# Substitutions in a nanobody against a Pseudomonas protein

The target is an immunoglobulin-like domain-containing protein from an unclassified Pseudomonas.

Target sequence: MAKLTATETVSEGGQITYTVTLTNKDGLPINSHSALTLTLSDCKTVITVPANGTTGSVTVTAPDNVYSGANAPVEQSLKYVSGADAWKFEQLTLDETKVSTEVTDEPG

Starting nanobody, numbered sequentially along the chain: EVQLQASGGGLVQAGGSLRLSCAASRSLSDLNEMGWYRQAPGKQRELVASILSFGHEEYPDSVKGRFAISRDNAENTVYLQMNSLKPEDTAVYYCNTLDENNRYFWGQGTQVTVSS

Predicted starting complex, target first:
Amino acid sequence: MAKLTATETVSEGGQITYTVTLTNKDGLPINSHSALTLTLSDCKTVITVPANGTTGSVTVTAPDNVYSGANAPVEQSLKYVSGADAWKFEQLTLDETKVSTEVTDEPG
Amino acid sequence: EVQLQASGGGLVQAGGSLRLSCAASRSLSDLNEMGWYRQAPGKQRELVASILSFGHEEYPDSVKGRFAISRDNAENTVYLQMNSLKPEDTAVYYCNTLDENNRYFWGQGTQVTVSS
């Protein structure tokens, strides 16, 4: 199973860290030590889990975009897994539960 | 369920070019990933190009700068442009896709033979 976690709270312009953890009582089958790439629901953010690794992470800046408020939470979920040998791991279950990061305007 | 039809293989001299085509039975906009793989006799099948739903492309170092993946959503077709071909590129080439349900589907192979 692949599970996504995220920084719970950041200020505007702060960094959000997304982490994928691979867990199973039998472990993820590892073939040729190839890395896996997890694409998030924004179809832009990707996380690499190194070959033989159990975690991977990426850091992005909290957006200040055109949606209706600076305080709207940033939501993401796992969408799909890719990689040169990912087709050999079709049994990898993705936990598609949304993760949410609260964005605050607190000074410094 | 996705059916894929790969075509365009053949015999070419070293330094030459070929373009492979992979026609899909469904709209490419519904698919998470399209890829090209190759397998030479006695070797494992290896990735040569992939393109994600948002346009990100991946290539191994062995073909980077020589091969280019592209797609034509109107024709539901993915292409592999292969330039500066080497005898080492000789293999059966396969296309695949990862559908919206995270299931893989493969086309039949097309033979590419590069003579010295």
């Amino acid at each position: 199973m692949a599970k996504l976690t995220a920084t719970e709270t950041v200020s505007e312009g702060g960094q959000i860290t997304y982490t994928v953890t691979l867990t199973n009582k039998d472990g993820l089958p590892i073939n040729s030590h190839s890395a896996l790439t997890l694409t998030l629901s924004d179809c832009k953010t990707v996380i690499t889990v190194p070959a033989n690794g159990t975690t991977g992470s990426v850091t992005v800046t909290a957006p200040d975009n055109v949606y209706s408020g600076a305080n709207a939470p940033v939501e993401q979920s796992l969408k799909y897994v890719s990689g040169a040998d990912a087709w050999k791991f079709e049994q990898l279950t993705l936990d598609e539960t949304k993760v949410s990061t609260e964005v605050t305007d607190e000074p410094g | 369920e996705v059916q894929l039809q790969a075509s365009g293989g053949g015999l070419v001299q070293a330094g030459g070019s070929l373009r492979l085509s992979c026609a899909a039975s469904r709209s490419l906009s519904d698919l998470n990933e399209m890829g090209w793989y190759r397998q030479a006799p006695g070797k494992q099948r290896e990735l040569v190009a992939s393109i994600l739903s948002f346009g990100h492309e991946e290539y191994p170092d062995s073909v980077k700068g020589r091969f280019a993946i592209s797609r034509d959503n109107a024709e539901n077709t993915v292409y592999l442009q292969m330039n500066s071909l080497k005898p080492e590129d000789t293999a059966v080439y396969y296309c695949n896709t990862l559908d919206e349900n995270n299931r893989y589907f493969w086309g039949q192979g097309t033979q590419v033979t590069v003579s010295s």

All structures and binding outcomes here are computational predictions, and none has been measured.

Step 1. The substitutions are N32Y and E33W in CDR1 and Y104W in CDR3. Binder N32 contacts target Y80, E33 grazes target S82, and Y104 lies against target A86, W87 and E90. Predicted affinity increases, and this design becomes the parent. Y32 keeps target Y80 and hydrogen-bonds to target T39, W33 covers target S82 and G83, and W104 trades target E90 for S82. The larger rings probably bury more surface, though their contributions cannot be separated.

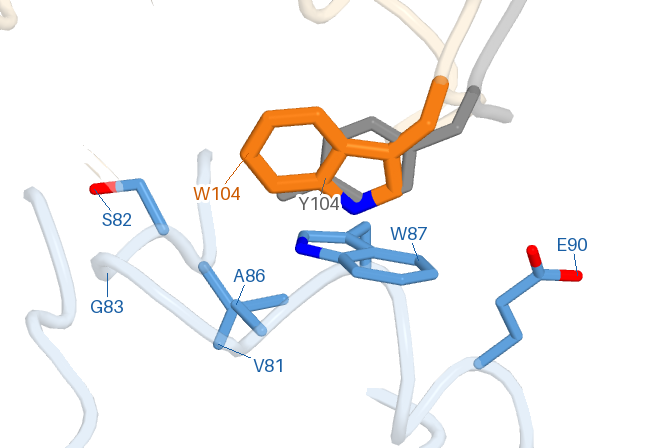
Y104W near target S82, A86, W87 and E90, with the old side chain gray, the new one orange and target residues blue. In every panel, a dashed line is a polar contact in that particular model; only those that persist from model to model count as bonds in the text.

Step 2. N96L and L98F both fall in CDR3, where N96 skims target W87 and L98 rests on target Y80 and S82. Predicted affinity decreases sharply, so the parent stays. L96 reaches target W87, but F98 holds only target Y80. Binder W33 and W104 each lose a contact, and N102 loses its hydrogen bond to the backbone of target V81. The added bulk may displace these neighbors.

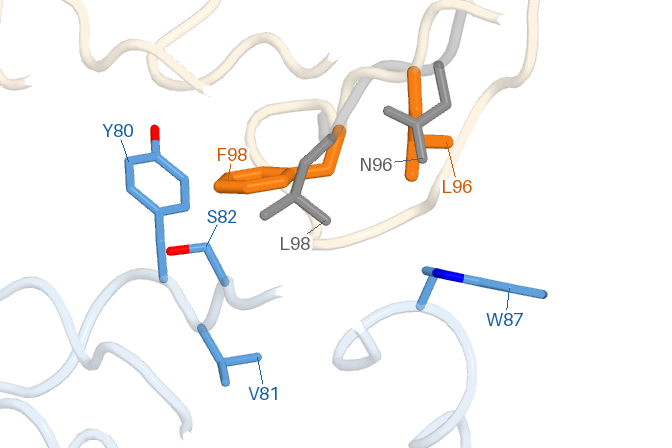
L98F and N96L near target Y80, S82 and W87.

Step 3. L98I, D99P and E100L alter three consecutive CDR3 residues. L98 packs against target Y80 and S82, while the two acids only brush Y80. The result is a large decrease in predicted affinity. No reliable complex emerges, so the cause is uncertain, but a proline beside a β-branched isoleucine could distort the loop.

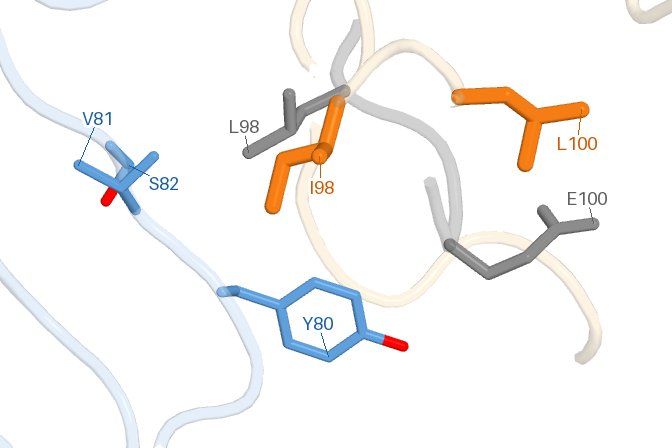
L98I and E100L near target Y80, V81 and S82.

Step 4. F54D in CDR2 is paired with W104H. F54 sits on target C43 and V46, and W104 on target S82, A86 and W87. Predicted affinity decreases steeply, and the binder cannot be placed with confidence. Both substitutions put a smaller, more polar group where an aromatic ring covers the target, and either could be responsible.

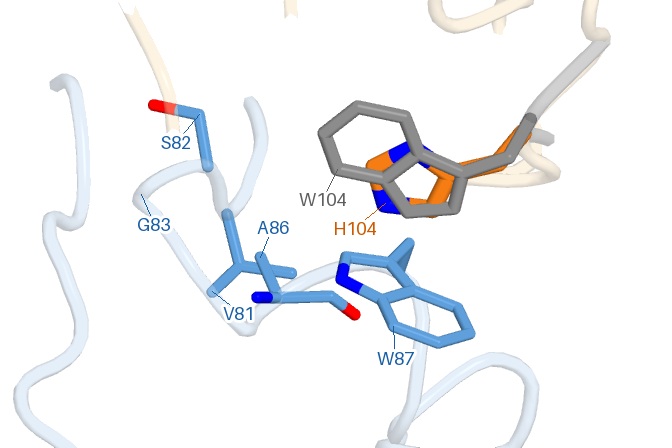
W104H near target S82, A86 and W87.

Step 5. Next come Y32T and F54Y. Y32 touches target Y80 and hydrogen-bonds to target T39, while F54 contacts target C43 and V46. A large decrease in predicted affinity follows, with no dependable binding geometry. Threonine has less reach than tyrosine, and the hydroxyl added at 54 may be costly to bury, but neither explanation is tested alone.

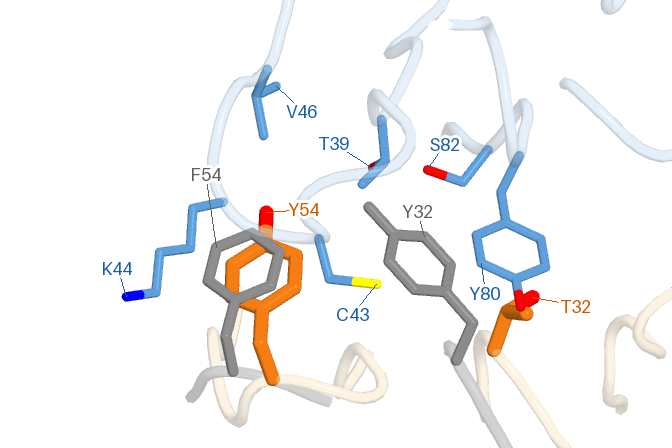
Y32T and F54Y near target T39, C43, V46 and Y80.

Step 6. This step combines Y32A, L52I and N96M, one in each CDR. Y32 engages target T39 and Y80, whereas L52 just reaches target S82 and N96 just reaches target W87. Predicted affinity decreases greatly. With no trustworthy model of the complex, the lost ring cannot be distinguished from altered packing at 52 or 96.

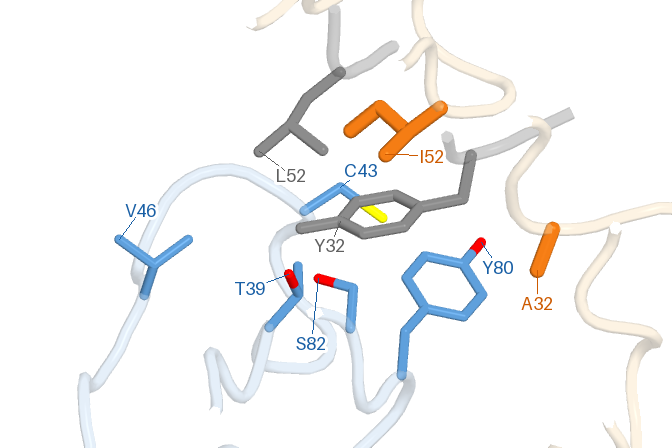
Y32A and L52I near target T39, Y80 and S82.

Step 7. Y32G removes the side chain that contacts target T39 and Y80, and R103K changes a CDR3 residue with no consistent target contact. Predicted affinity increases, and both substitutions pass into the new parent. G32 only grazes target Y80 and K103 only grazes target E90, but binder W33 gains target A84 and F54 gains target K44. Glycine's flexibility may let the neighboring rings settle, although the lysine could also contribute. Losing the ring at 32 is therefore unlikely to explain steps 5 and 6 by itself.

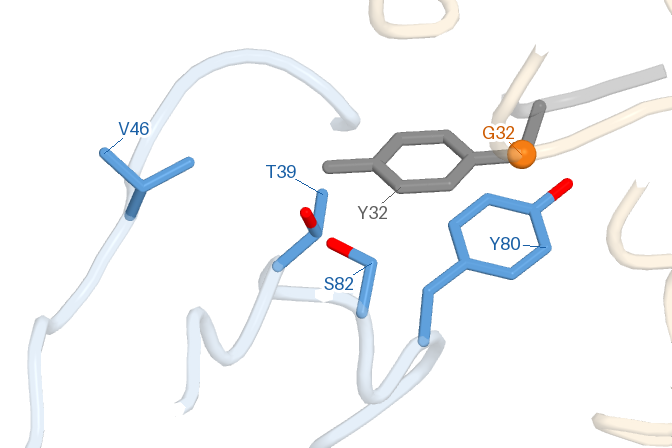
Y32G near target T39, V46 and Y80.

Step 8. S53D and H56R introduce charges into CDR2. S53 lightly touches target C43 and Y80, and H56 has no stable partner on the target. Predicted affinity decreases markedly, and the step 7 parent stands. D53 does form a salt bridge with target K79 and a hydrogen bond to target Y80, while R56 skims target V46. Binder F54 moves from target V46 to T39, and W33 and L98 each lose a contact. The new polar bonds may not repay the disturbed packing and the cost of stripping water from a charge.

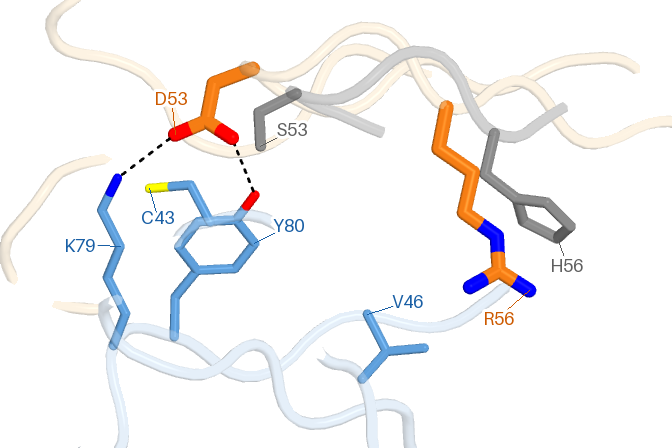
S53D and H56R near target C43, V46, K79 and Y80.

Step 9. The substitutions are L52F and N102I. L52 brushes target T37 and S82. N102, in CDR3, lies against target Y80 and hydrogen-bonds to the backbone of target K79 and V81. Predicted affinity decreases by a wide margin. The binder shifts, with F52 on target Y80 and S82 and I102 on target V81, L92 and L94, while binder W33 leaves target G83 and A84. Isoleucine has no amide to pair with the target strand, so the shift plausibly reflects a lost anchor, though the bulkier F52 may also push.

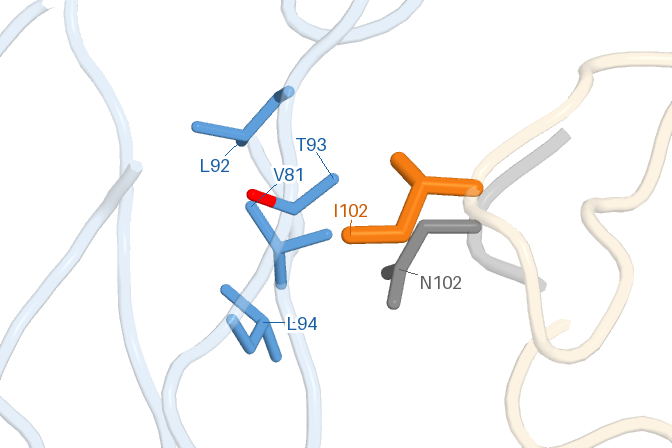
N102I near target V81, L92 and L94, with the parent binder overlaid on the variant's pose.

Step 10. G32R, S53T and N96Q enlarge three residues that make only light contact: G32 with target Y80, S53 with target C43 and Y80, and N96 with target W87. There is a steep decrease in predicted affinity, and the binder's position becomes uncertain. Crowding is possible, as is repulsion between the arginine and target K79.

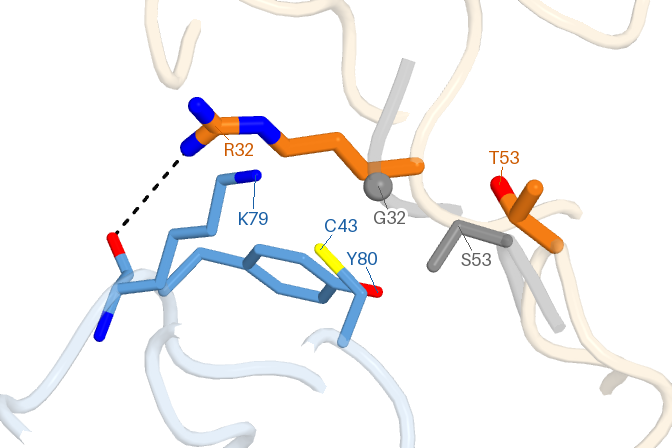
G32R and S53T near target C43, K79 and Y80.

Step 11. E57P changes a CDR2 residue with no lasting target contact, and W104Y restores the starting tyrosine. In this parent, W104 spans target S82, A86, W87 and E90, and its backbone hydrogen-bonds to E90. Predicted affinity decreases. Y104 keeps target A86 and W87 and hydrogen-bonds to the backbone of target V81, but gives up S82 and E90. Binder W33 and L98 also lose contacts. Tryptophan's broader ring probably fills this site better, although P57, which stays off the target, could affect its own loop.

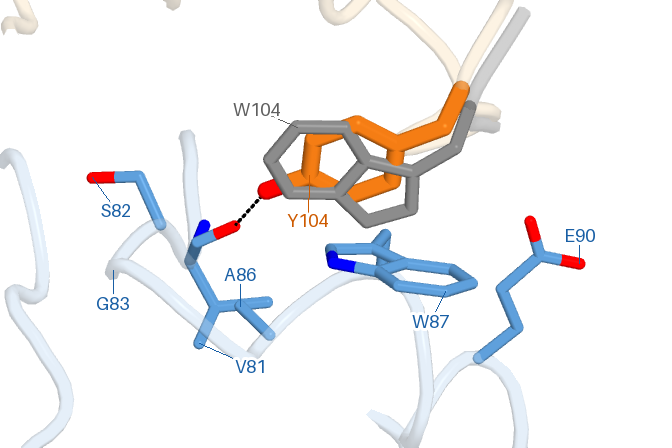
W104Y near target V81, S82, A86, W87 and E90.

Step 12. W104Y is now combined with D30H and G32F in CDR1. D30 and G32 both skim target Y80, and W104 covers target S82, A86, W87 and E90. Predicted affinity decreases heavily. H30 makes no regular contact, F32 lies on target T39 and Y80, and Y104 bonds to the backbone of target V81 while keeping E90. As in step 11, positions 104 and 98 lose target S82 and binder W33 loses target A84; here W33 also loses G83. The repetition suggests that W104 supports the packing around it, though the CDR1 changes may add to the loss.

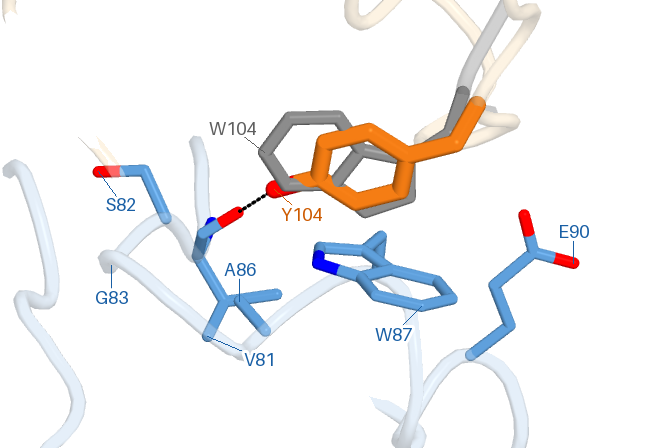
W104Y beside target S82, G83, A86, W87 and E90.

Step 13. L52M, F54D and E100V are made together. F54 rests on target C43, K44 and V46, while L52 grazes target T37 and S82 and E100 grazes target Y80. Predicted affinity shows a large decrease, and no convincing complex forms. F54D is shared with step 4, which hints that aspartate suits this largely nonpolar patch poorly despite the nearby target K44.

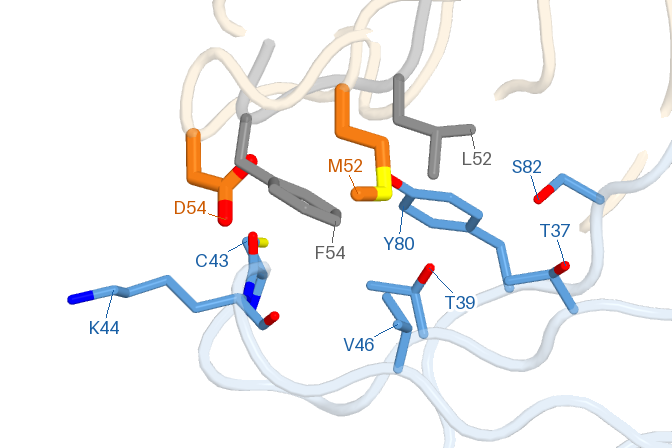
F54D and L52M near target T37, C43, K44, V46 and S82.

Step 14. F54K, L98R and N102M replace three well-engaged residues. F54 covers target C43, K44 and V46, L98 meets target Y80 and S82, and N102 bonds to the backbone of target K79 and V81. Predicted affinity decreases drastically, leaving the binding mode unresolved. Two hydrophobic side chains become positive near target lysines and the amide disappears, any of which might suffice.

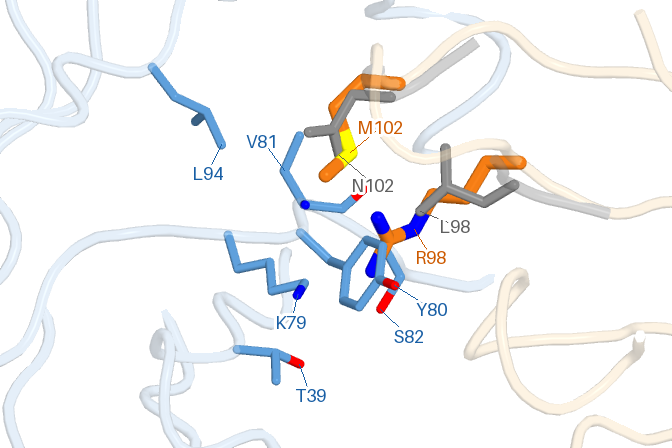
N102M and L98R near target K79, Y80, V81 and S82, with the variant overlaid on the parent's pose.

Step 15. This step makes G32T, L52F and N102D. G32 and L52 lightly touch target Y80 and S82 respectively, and N102 hydrogen-bonds to the backbone of target K79 and V81. The decrease in predicted affinity is large, and there is no reliable placement. Aspartate matches asparagine in size but cannot donate a side-chain hydrogen bond to a backbone carbonyl. That may matter, although G32T and L52F confound the comparison.

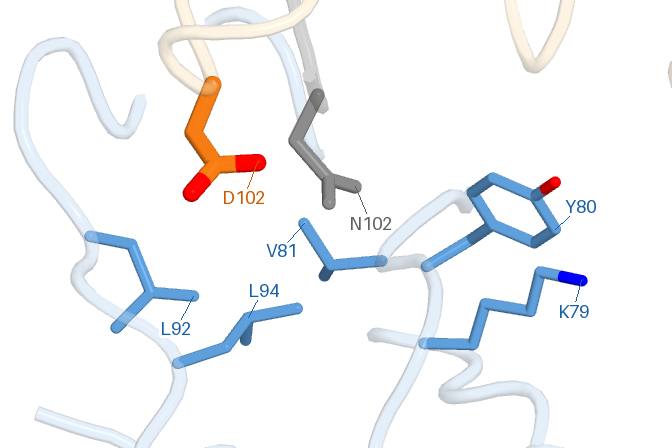
N102D near target K79, Y80 and V81.

Step 16. G32Y is combined with S53D and H56R. In the parent, G32 grazes target Y80, S53 grazes target C43 and Y80, and H56 makes no persistent contact. Predicted affinity increases, and all three are carried forward. Y32 packs against target K79 and Y80, and D53 salt-bridges to K79 while bonding to and packing against Y80. R56 only skims target V46. Binder L52 gains target Y80, K103 closes on target E90, and F54 trades target K44 and V46 for T39. This design differs from step 8 only at 32, so the tyrosine accounts for the reversal, perhaps by shielding and positioning the salt bridge.

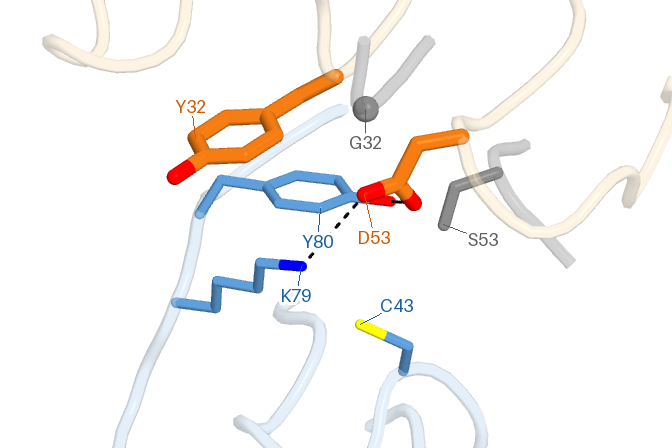
S53D and G32Y near target C43, K79 and Y80.

Step 17. The substitutions are F54L and K103F. F54 lies on target T39 and C43, and K103 forms a salt bridge with target E90. Predicted affinity decreases, and the parent is retained. L54 keeps only target C43, and F103 finds no stable partner. Both the reduced packing and the missing charge pair probably cost something.

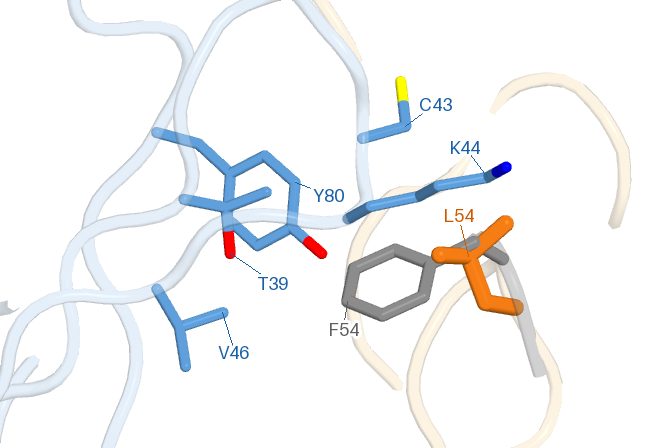
F54L near target T39, C43 and V46.

The best design overall is that of step 16, with a predicted affinity far above the start and a confidently modelled interface. It carries N32Y, E33W, S53D, H56R, R103K and Y104W.

Final sequence: EVQLQASGGGLVQAGGSLRLSCAASRSLSDLYWMGWYRQAPGKQRELVASILDFGREEYPDSVKGRFAISRDNAENTVYLQMNSLKPEDTAVYYCNTLDENNKWFWGQGTQVTVSS

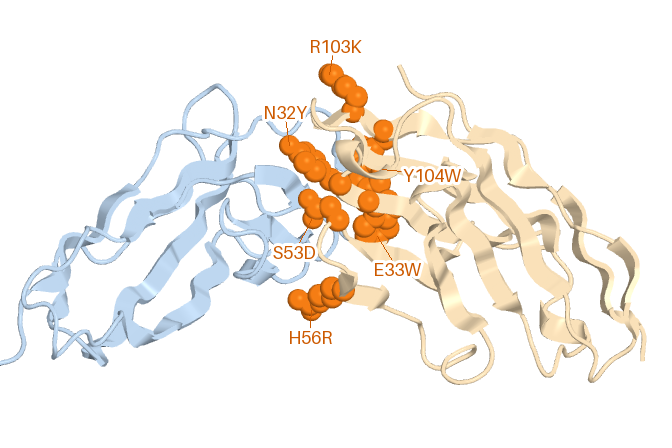
The final complex, with the target pale blue, the binder pale orange and side chains that differ from the start as orange spheres.

The predictions favor a binder that surrounds target Y80, here with Y32, L52, D53, L98 and N102. At 102 they favor asparagine, whose amide can bond to the backbone of the target strand. Aspartate at 53 pairs with target K79, but is favored with tyrosine at 32 and disfavored with glycine there.

Aromatic side chains suit the surfaces on either side. Binder F54 covers target T39 and C43, W33 covers target S82 and G83, and W104 lies on the helical target residues A86 and W87. Framework residues Y37, L47 and W106 complete the cover of target A84 and W87, and lysine at 103 complements target E90.

The predictions argue against smaller or charged residues at 54, smaller rings at 104, and replacing L98 or N102. Every variant that changes 52 or 96 also fares poorly. Because substitutions always come in groups, these cautions apply more firmly to the combinations than to any single residue.